Designing a minibinder against an actinomycete antitoxin, one candidate at a time

Target, an antitoxin from Actinomycetes (possibly one domain of it): MDTNQTDHPIAEARANLSELLSAVRLLKRTYFLASRGKRQAALVPVDLGELVEQVGGPDKAAQLLRGHLTEATPTP
Starting binder, a 73-residue minibinder: METEEEAAERAEEATERFLDALEENEDDDEIPEDVLASVADALSSADDDDAVGFYIIGFGRGGRLLLFRRRRS

Antitoxins are best known for neutralizing a partner toxin. The site here combines helical residues between Ile10 and Arg25, strand residues from Phe32 to Val44, and a second helical stretch from Val46 to Pro58. It mixes greasy side chains with several arginines and a few acids. Structures and outcomes alike are computed, not measured: each verdict on binding comes from a score given to a modelled interface. Each candidate changes the current lead, and its mutations carry forward only if it replaces that lead.

1. Q: What do aspartate 20 to glutamate (helix 1), alanine 37 to glutamate (helix 2) and isoleucine 57 to proline (strand 1) do together?
A: This candidate is a poorer predicted binder, so the start remains the current lead. Neither design is placed on the target with confidence, so contacts cannot explain the drop. Proline may be part of it, since it lacks the backbone NH that strands use for pairing.

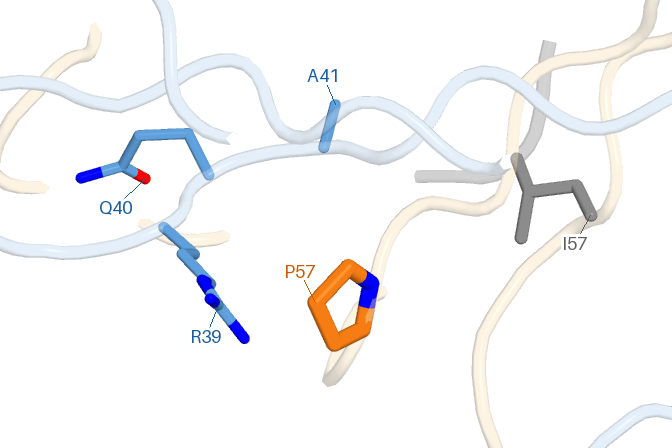
Isoleucine 57 to proline, with the old binder laid onto the new pose, near target residues Arg39, Gln40 and Ala41; the old side chain is gray, the new one orange and the target blue. Dashes in these pictures mark polar contacts in a single prediction; the discussion ignores those that don't recur across predictions.

2. Q: What does phenylalanine 68 to leucine, in the loop after the strand, do alone?
A: The modelled interface improves, and Leu68 carries forward in a new lead. The new side chain has no lasting contact with the target, and the earlier pose is too uncertain to compare. The contacts therefore leave the gain unexplained.

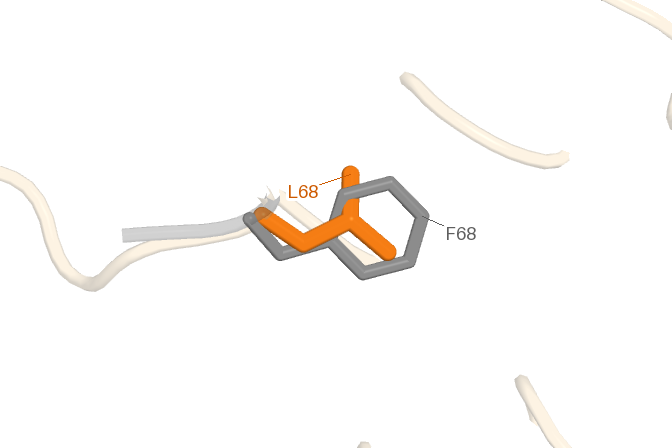
Phenylalanine 68 to leucine, with no target residue close enough to be drawn.

3. Q: What follows from aspartate 20 to tryptophan (helix 1), alanine 51 to tryptophan (loop) and leucine 67 to histidine (loop)?
A: The trio is predicted to impair binding, and the lead stays. In the lead, Asp20 forms a salt bridge with the target's Arg14, Leu67 rests against Val52, Glu53 and Pro58, and Ala51 only grazes Arg25. The candidate has no reliable pose. One likely cost is that tryptophan has no charge to offer Arg14.

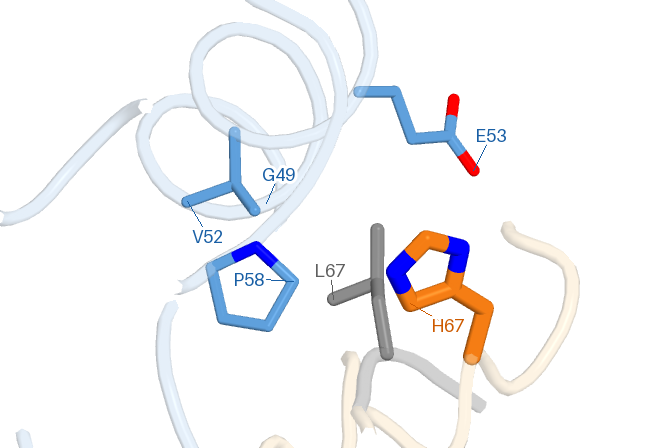
Leucine 67 to histidine, near target residues Gly49, Val52, Glu53 and Pro58.

4. Q: How does the lead respond to glutamate 26 to valine (loop), isoleucine 57 to lysine (strand 1) and leucine 65 to histidine (loop)?
A: It is far less likely to bind, by the model, and none of the three is kept. Glu26 hydrogen-bonds Ser35 and pairs with Arg36; Ile57 shares a backbone hydrogen bond with Ala42 and touches Val44; Leu65 covers Pro58 and hydrogen-bonds Asp59 through its backbone. No trustworthy pose replaces these. Valine, being uncharged, probably gives up the attraction to Arg36.

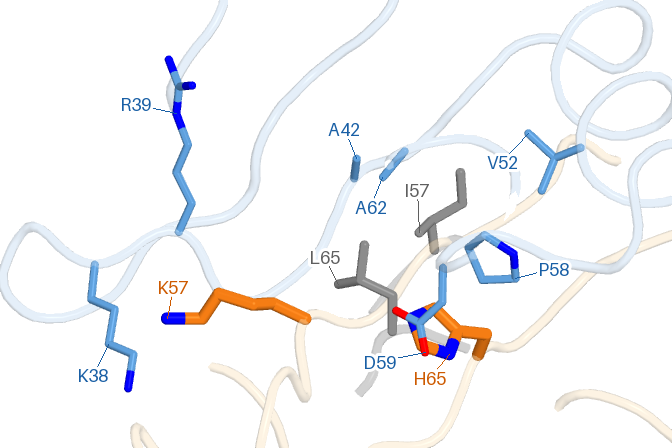
Isoleucine 57 to lysine and leucine 65 to histidine, laid onto the earlier design's pose, near target residues Lys38, Arg39, Ala42, Val52, Pro58, Asp59 and Ala62.

5. Q: What does isoleucine 57 to tyrosine, in strand 1, do by itself?
A: It is a poorer predicted binder, so isoleucine stays. Ile57 pairs with Ala42 through the backbone and touches Val44, but the tyrosine version cannot be placed confidently. The contacts do not say why.

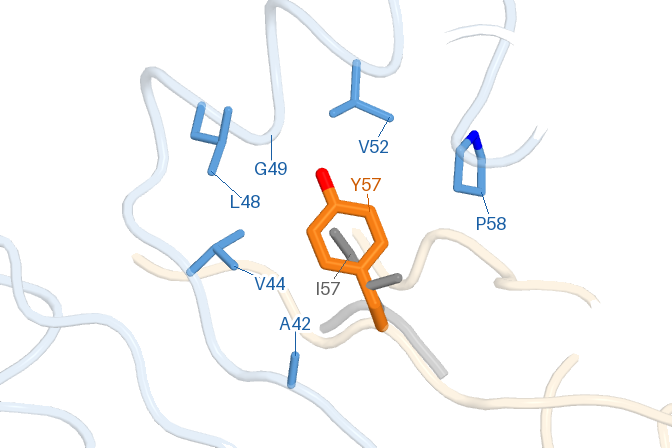
Isoleucine 57 to tyrosine, near target residues Ala42, Val44, Leu48, Gly49, Val52 and Pro58.

6. Q: What happens with glutamate 12 to aspartate (helix 1), isoleucine 57 to leucine (strand 1) and leucine 67 to glutamine (loop)?
A: The modelled interface deteriorates badly, and the lead is unchanged. Glu12 lies along Leu17, Ser18 and Leu21, Ile57 sits by Ala42 and Val44, and Leu67 meets Val52, Glu53 and Pro58. The new pose is unreliable. Polar glutamine is plausibly a weaker partner for Val52 and Pro58, though the blame cannot be divided.

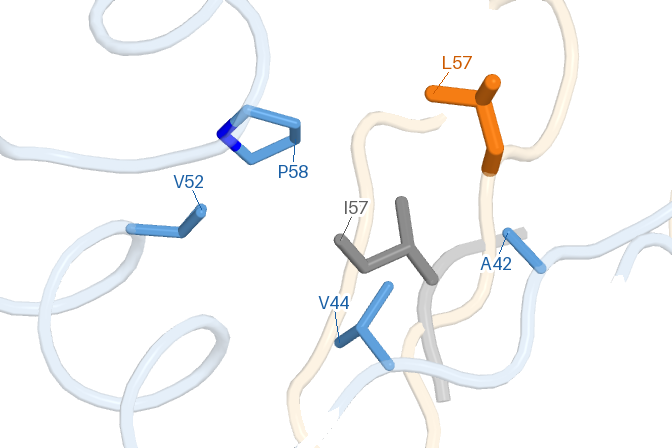
Isoleucine 57 to leucine, near target residues Ala42, Val44, Val52 and Pro58.

7. Q: What do aspartate 20 to asparagine (helix 1), arginine 64 to glutamine and arginine 70 to isoleucine (both in the loop after the strand) do?
A: Together they are predicted to destabilize the complex strongly, and the lead keeps its original residues. Asp20 pairs with Arg14 and Arg64 with Asp59, while Arg70 has no settled partner. Asparagine and glutamine are neutral, so both salt bridges are probably lost, although no dependable pose confirms it.

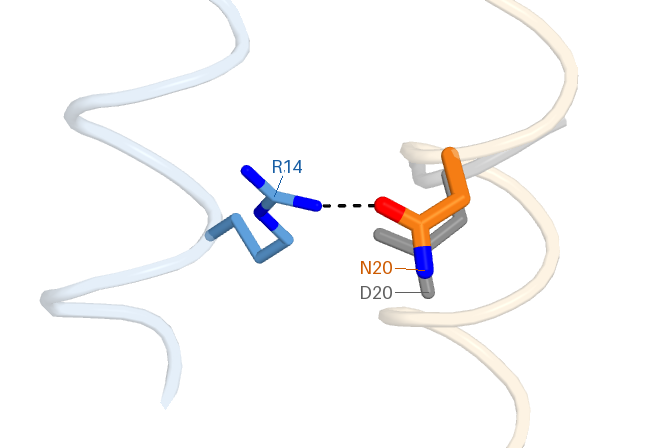
Aspartate 20 to asparagine, near target residue Arg14.

8. Q: What is the effect of alanine 40 to leucine (helix 2), tyrosine 55 to phenylalanine (strand 1) and leucine 65 to tyrosine (loop)?
A: The candidate is a much poorer predicted binder and is dropped. Ala40 has no settled contact. Tyr55 pairs with Val44 through the backbone, covers Val46 and Gly49, and hydrogen-bonds Glu53; Leu65 sits on Pro58. With no firm new pose the cause stays open, but phenylalanine lacks the hydroxyl that could serve Glu53.

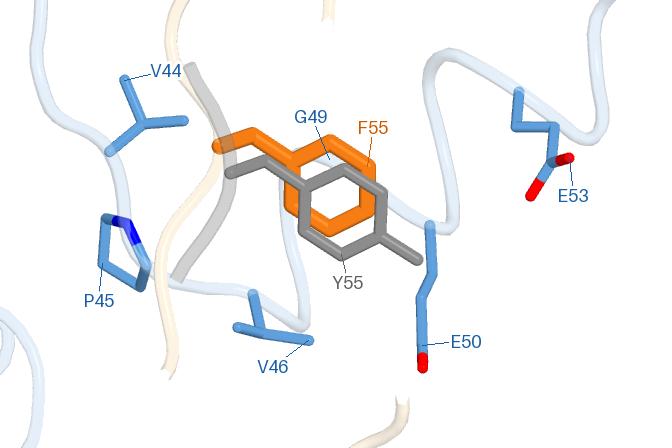
Tyrosine 55 to phenylalanine, near target residues Val44, Pro45, Val46, Gly49, Glu50 and Glu53.

9. Q: What does leucine 65 to glutamate, in the loop after the strand, do alone?
A: Predicted binding is essentially unchanged, so the lead keeps leucine. Glu65 still covers Pro58 but now lies near Asp59, a second negative charge, and the backbone hydrogen bond to Asp59 goes. Binder Ile56 also gains contact with Leu43, which may help offset that repulsion.

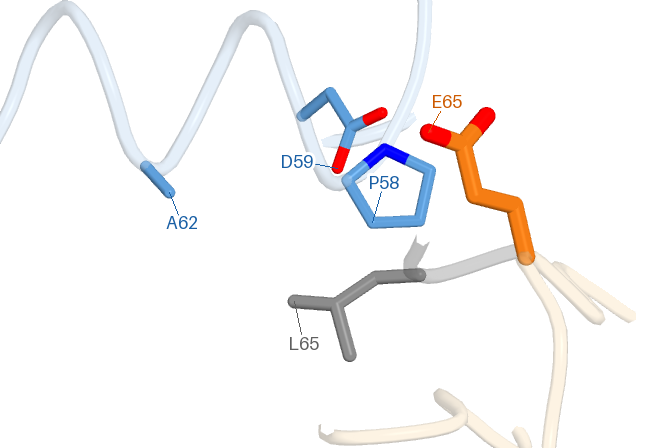
Leucine 65 to glutamate, near target residues Pro58, Asp59 and Ala62.

10. Q: What does glutamate 26 to tyrosine, in the loop after helix 1, do alone?
A: It is less likely to bind, by the model, and glutamate stays. Glu26 hydrogen-bonds Ser35 and forms a salt bridge with Arg36. Tyrosine carries no negative charge for that arginine, a probable reason for the loss, though its own pose is uncertain.

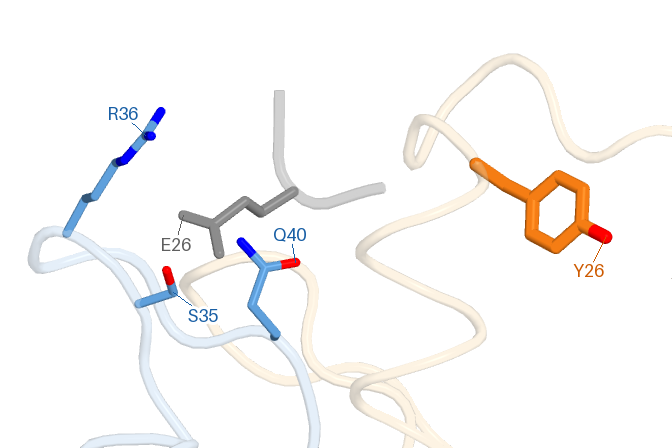
Glutamate 26 to tyrosine, laid onto the earlier design's pose, near target residues Ser35, Arg36 and Gln40.

11. Q: How do leucine 19 to aspartate (helix 1), glutamate 26 to glutamine (loop) and isoleucine 57 to phenylalanine (strand 1) fare together?
A: Binding is predicted to be severely impaired, and the lead stands. Leu19 nestles among Ile10, Ala13, Arg14 and Leu17; Glu26 serves Ser35 and Arg36; Ile57 lines up with Ala42 and Val44. The new pose is not dependable. A charged aspartate is probably ill suited to Leu19's largely greasy surroundings.

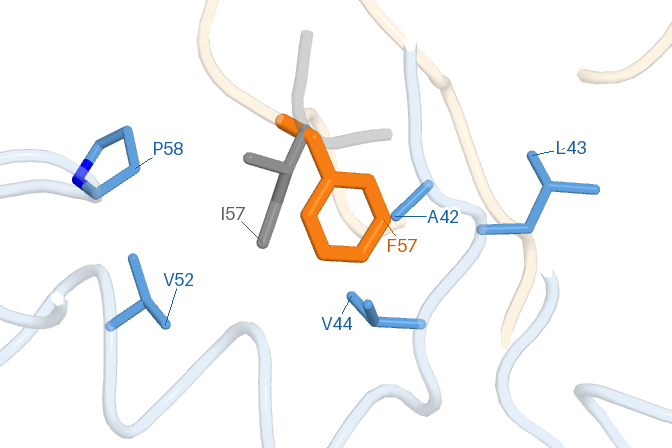
Isoleucine 57 to phenylalanine, laid onto the earlier design's pose, near target residues Ala42, Leu43, Val44, Val52 and Pro58.

12. Q: What do isoleucine 57 to tyrosine, glycine 58 to tyrosine (both in strand 1) and leucine 65 to proline (loop) do together?
A: The modelled interface improves greatly, and all three carry forward in a new lead. Tyr57 keeps the backbone bond to Ala42 and the contact with Val44, adding Pro58 and a hydrogen bond to Glu53. Tyr58 only brushes Gln40. Pro65 keeps Pro58 but loses the backbone bond to Asp59. Elsewhere, Gly53 gains backbone pairing with Val46, Ile56 reaches Leu43, and Leu67 leaves Pro58. Tyrosine's mix of ring and hydroxyl may suit this spot, but Tyr57 alone scored worse in the earlier lead, so the credit belongs to the set.

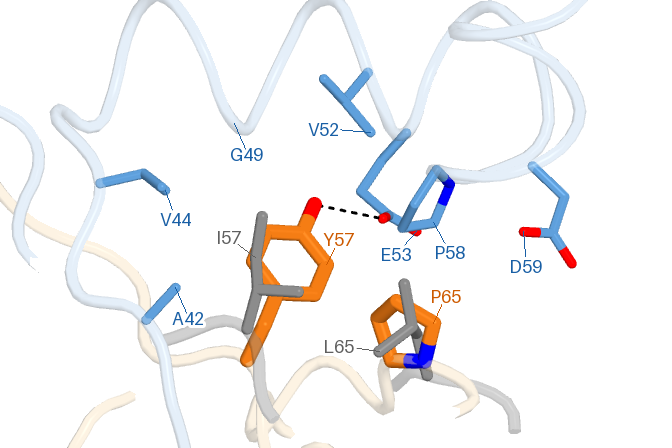
Isoleucine 57 to tyrosine and leucine 65 to proline, near target residues Ala42, Val44, Gly49, Val52, Glu53, Pro58 and Asp59.

13. Q: What do glutamate 12 to tyrosine (helix 1), aspartate 27 to tryptophan and glycine 53 to lysine (both in loops) do?
A: The candidate is a poorer predicted binder, and the lead stays. Tyr12 keeps Leu17 and Ser18 but loses Leu21. Trp27 still touches Arg36 without Asp27's salt bridge. Lys53 keeps the backbone pairing with Val46 and adds contacts to Val46 and Arg25. Losing the charge pair with Arg36 is a likely cost.

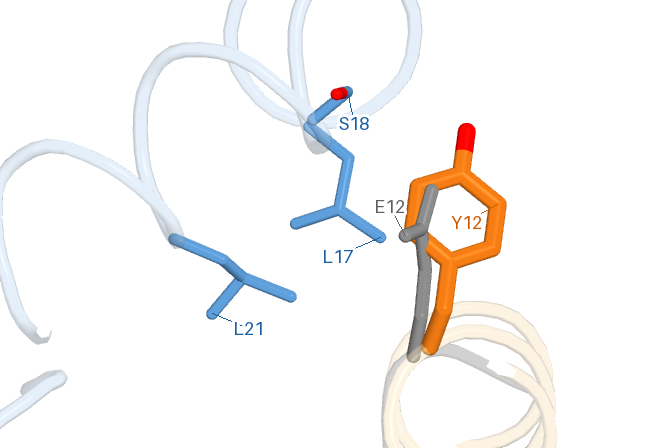
Glutamate 12 to tyrosine, near target residues Leu17, Ser18 and Leu21.

14. Q: What about glutamate 23 to glutamine (helix 1), phenylalanine 54 to tryptophan (loop) and tyrosine 55 to threonine (strand 1)?
A: The model sees almost no difference, so the lead is kept. Gln23 holds Ile10 but loses the salt bridge with Arg14. Trp54 keeps Leu21 and adds Arg25. Thr55 keeps the backbone bond to Val44 and touches its side chain, but gives up Val46, Gly49 and Glu50. Glu16 now pairs with Arg14, perhaps making up for Glu23.

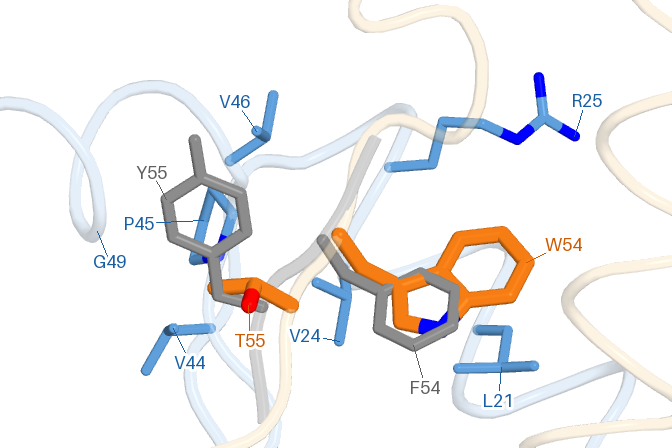
Tyrosine 55 to threonine and phenylalanine 54 to tryptophan, near target residues Leu21, Val24, Arg25, Val44, Pro45, Val46 and Gly49.

15. Q: What do glutamate 16 to arginine, aspartate 20 to glutamate (both in helix 1) and phenylalanine 54 to tyrosine (loop) change?
A: Predicted binding holds level, and the lead is not replaced. Arg16's side chain hydrogen-bonds the backbone of Arg14 and rests on Leu17, where Glu16 made only slight contact. Glu20 keeps the salt bridge with Arg14, Tyr54 keeps Leu21, and Glu12 gains a hydrogen bond to Ser18. The preserved charge and aromatic ring plausibly explain the small effect.

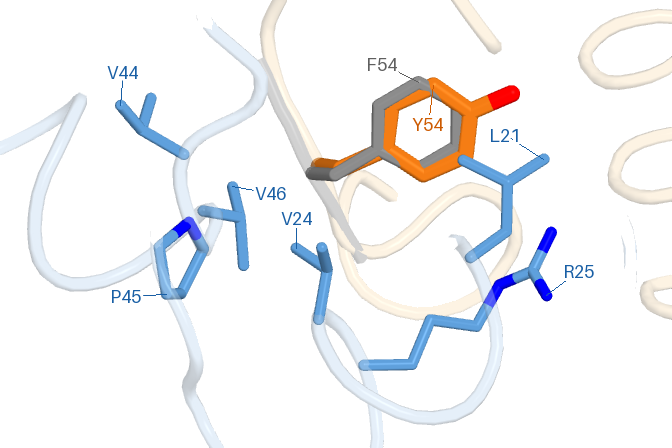
Phenylalanine 54 to tyrosine, near target residues Leu21, Val24, Arg25, Val44, Pro45 and Val46.

16. Q: What follows from phenylalanine 18 to isoleucine, glutamate 23 to leucine (both in helix 1) and phenylalanine 54 to histidine (loop)?
A: The complex is predicted to be strongly destabilized, and the lead remains. Ile18 loses Ala41. Leu23 touches Ile10, Ala11 and Arg14 but cannot form the old salt bridge. His54 still reaches Leu21. Farther off, Leu22 leaves Gln40, Gly53 loses its pairing with Val46, and Tyr57 loses its hydrogen bond to Glu53. Isoleucine's smaller side chain may explain the lost Ala41 contact, but not the whole decline.

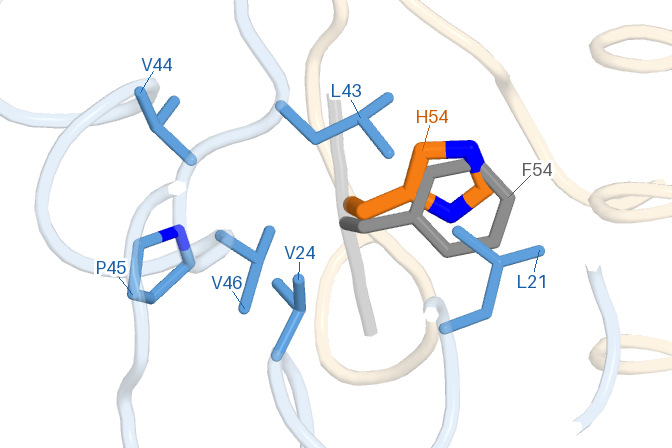
Phenylalanine 54 to histidine, near target residues Leu21, Val24, Leu43, Val44, Pro45 and Val46.

17. Q: How does the lead take glutamate 16 to aspartate (helix 1), tyrosine 55 to leucine (strand 1) and phenylalanine 59 to serine (loop)?
A: It becomes a far poorer predicted binder, and the mutations are discarded. Glu16 contributes little, but Tyr55 pairs with Val44 and covers Val46, Gly49 and Glu50. Phe59 spans Phe32, Arg39, Gln40, Ala41 and Ala42, with backbone pairing to Gln40. Serine is probably too small to fill that role, though the new pose is uncertain.

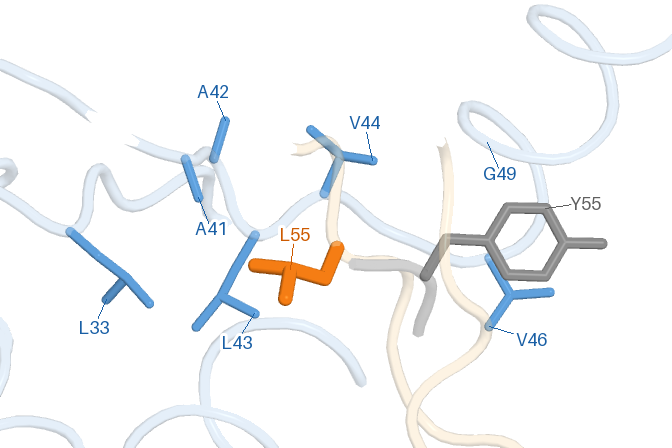
Tyrosine 55 to leucine, near target residues Leu33, Ala41, Ala42, Leu43, Val44, Val46 and Gly49.

18. Q: What do alanine 8 to leucine, glutamate 16 to arginine (both in helix 1) and aspartate 28 to alanine (loop) do?
A: The candidate is more likely to bind, by the model, and all three are adopted. Leu8 settles against Arg25, which Ala8 barely met. Arg16 again hydrogen-bonds the Arg14 backbone and covers Leu17, and Glu12 gains a hydrogen bond to Ser18. Position 28 has no steady contact either way. Leucine's larger side chain may help, but the gain is shared.

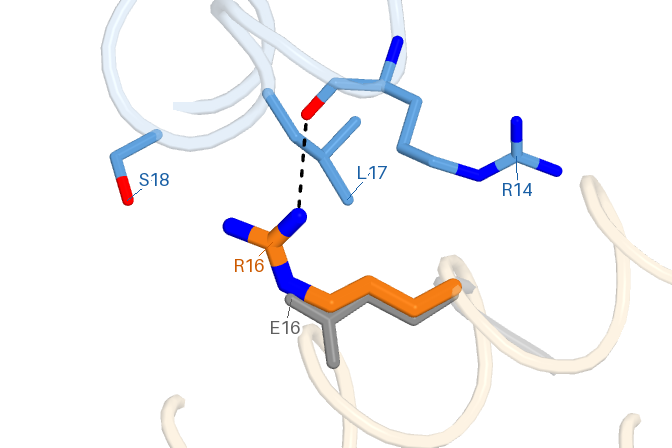
Glutamate 16 to arginine, near target residues Arg14, Leu17 and Ser18.

This last candidate is the overall best, and the model ranks it far above the start.
Final design: METEEEALERAEEATRRFLDALEENEDADEIPEDVLASVADALSSADDDDAVGFYIYYFGRGGRPLLLRRRRS

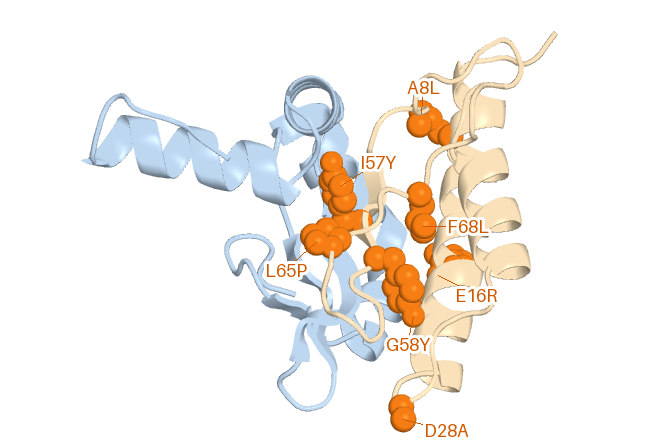
The whole final complex, with the target pale blue, the binder pale orange, and the side chains that differ from the start as orange spheres.

What this target wants from a binder

The predictions favor a helix that combines acids with greasy residues. Acids at 20 and 23 face Arg14. Glutamate works about as well as aspartate at 20, and glutamine at 23 was tolerated in one mixed candidate. Leu19 fits among Ile10, Ala13 and Leu17, and Arg16 appears in both a level and an improved candidate. In the next loop, Glu26 and Asp27 answer Arg36; the single swap at 26 supports keeping its negative charge.

Along the strand, backbone pairing with Val44, Ala42 and Gln40 runs through positions 55, 57 and 59. Large aromatics suit 57 and 59 in the final design, but Tyr57 depends on its context. Position 54 accepts phenylalanine, tryptophan or tyrosine in candidates that hold level. At 65, proline belongs to the improved set, while glutamate alone changes little.

The predictions advise against removing the negative charges that face Arg14 and Arg36, placing a charge at 19, or shrinking Phe59. Apart from the test at 26, these warnings come from combined mutations, so they are leads to test singly, not rules.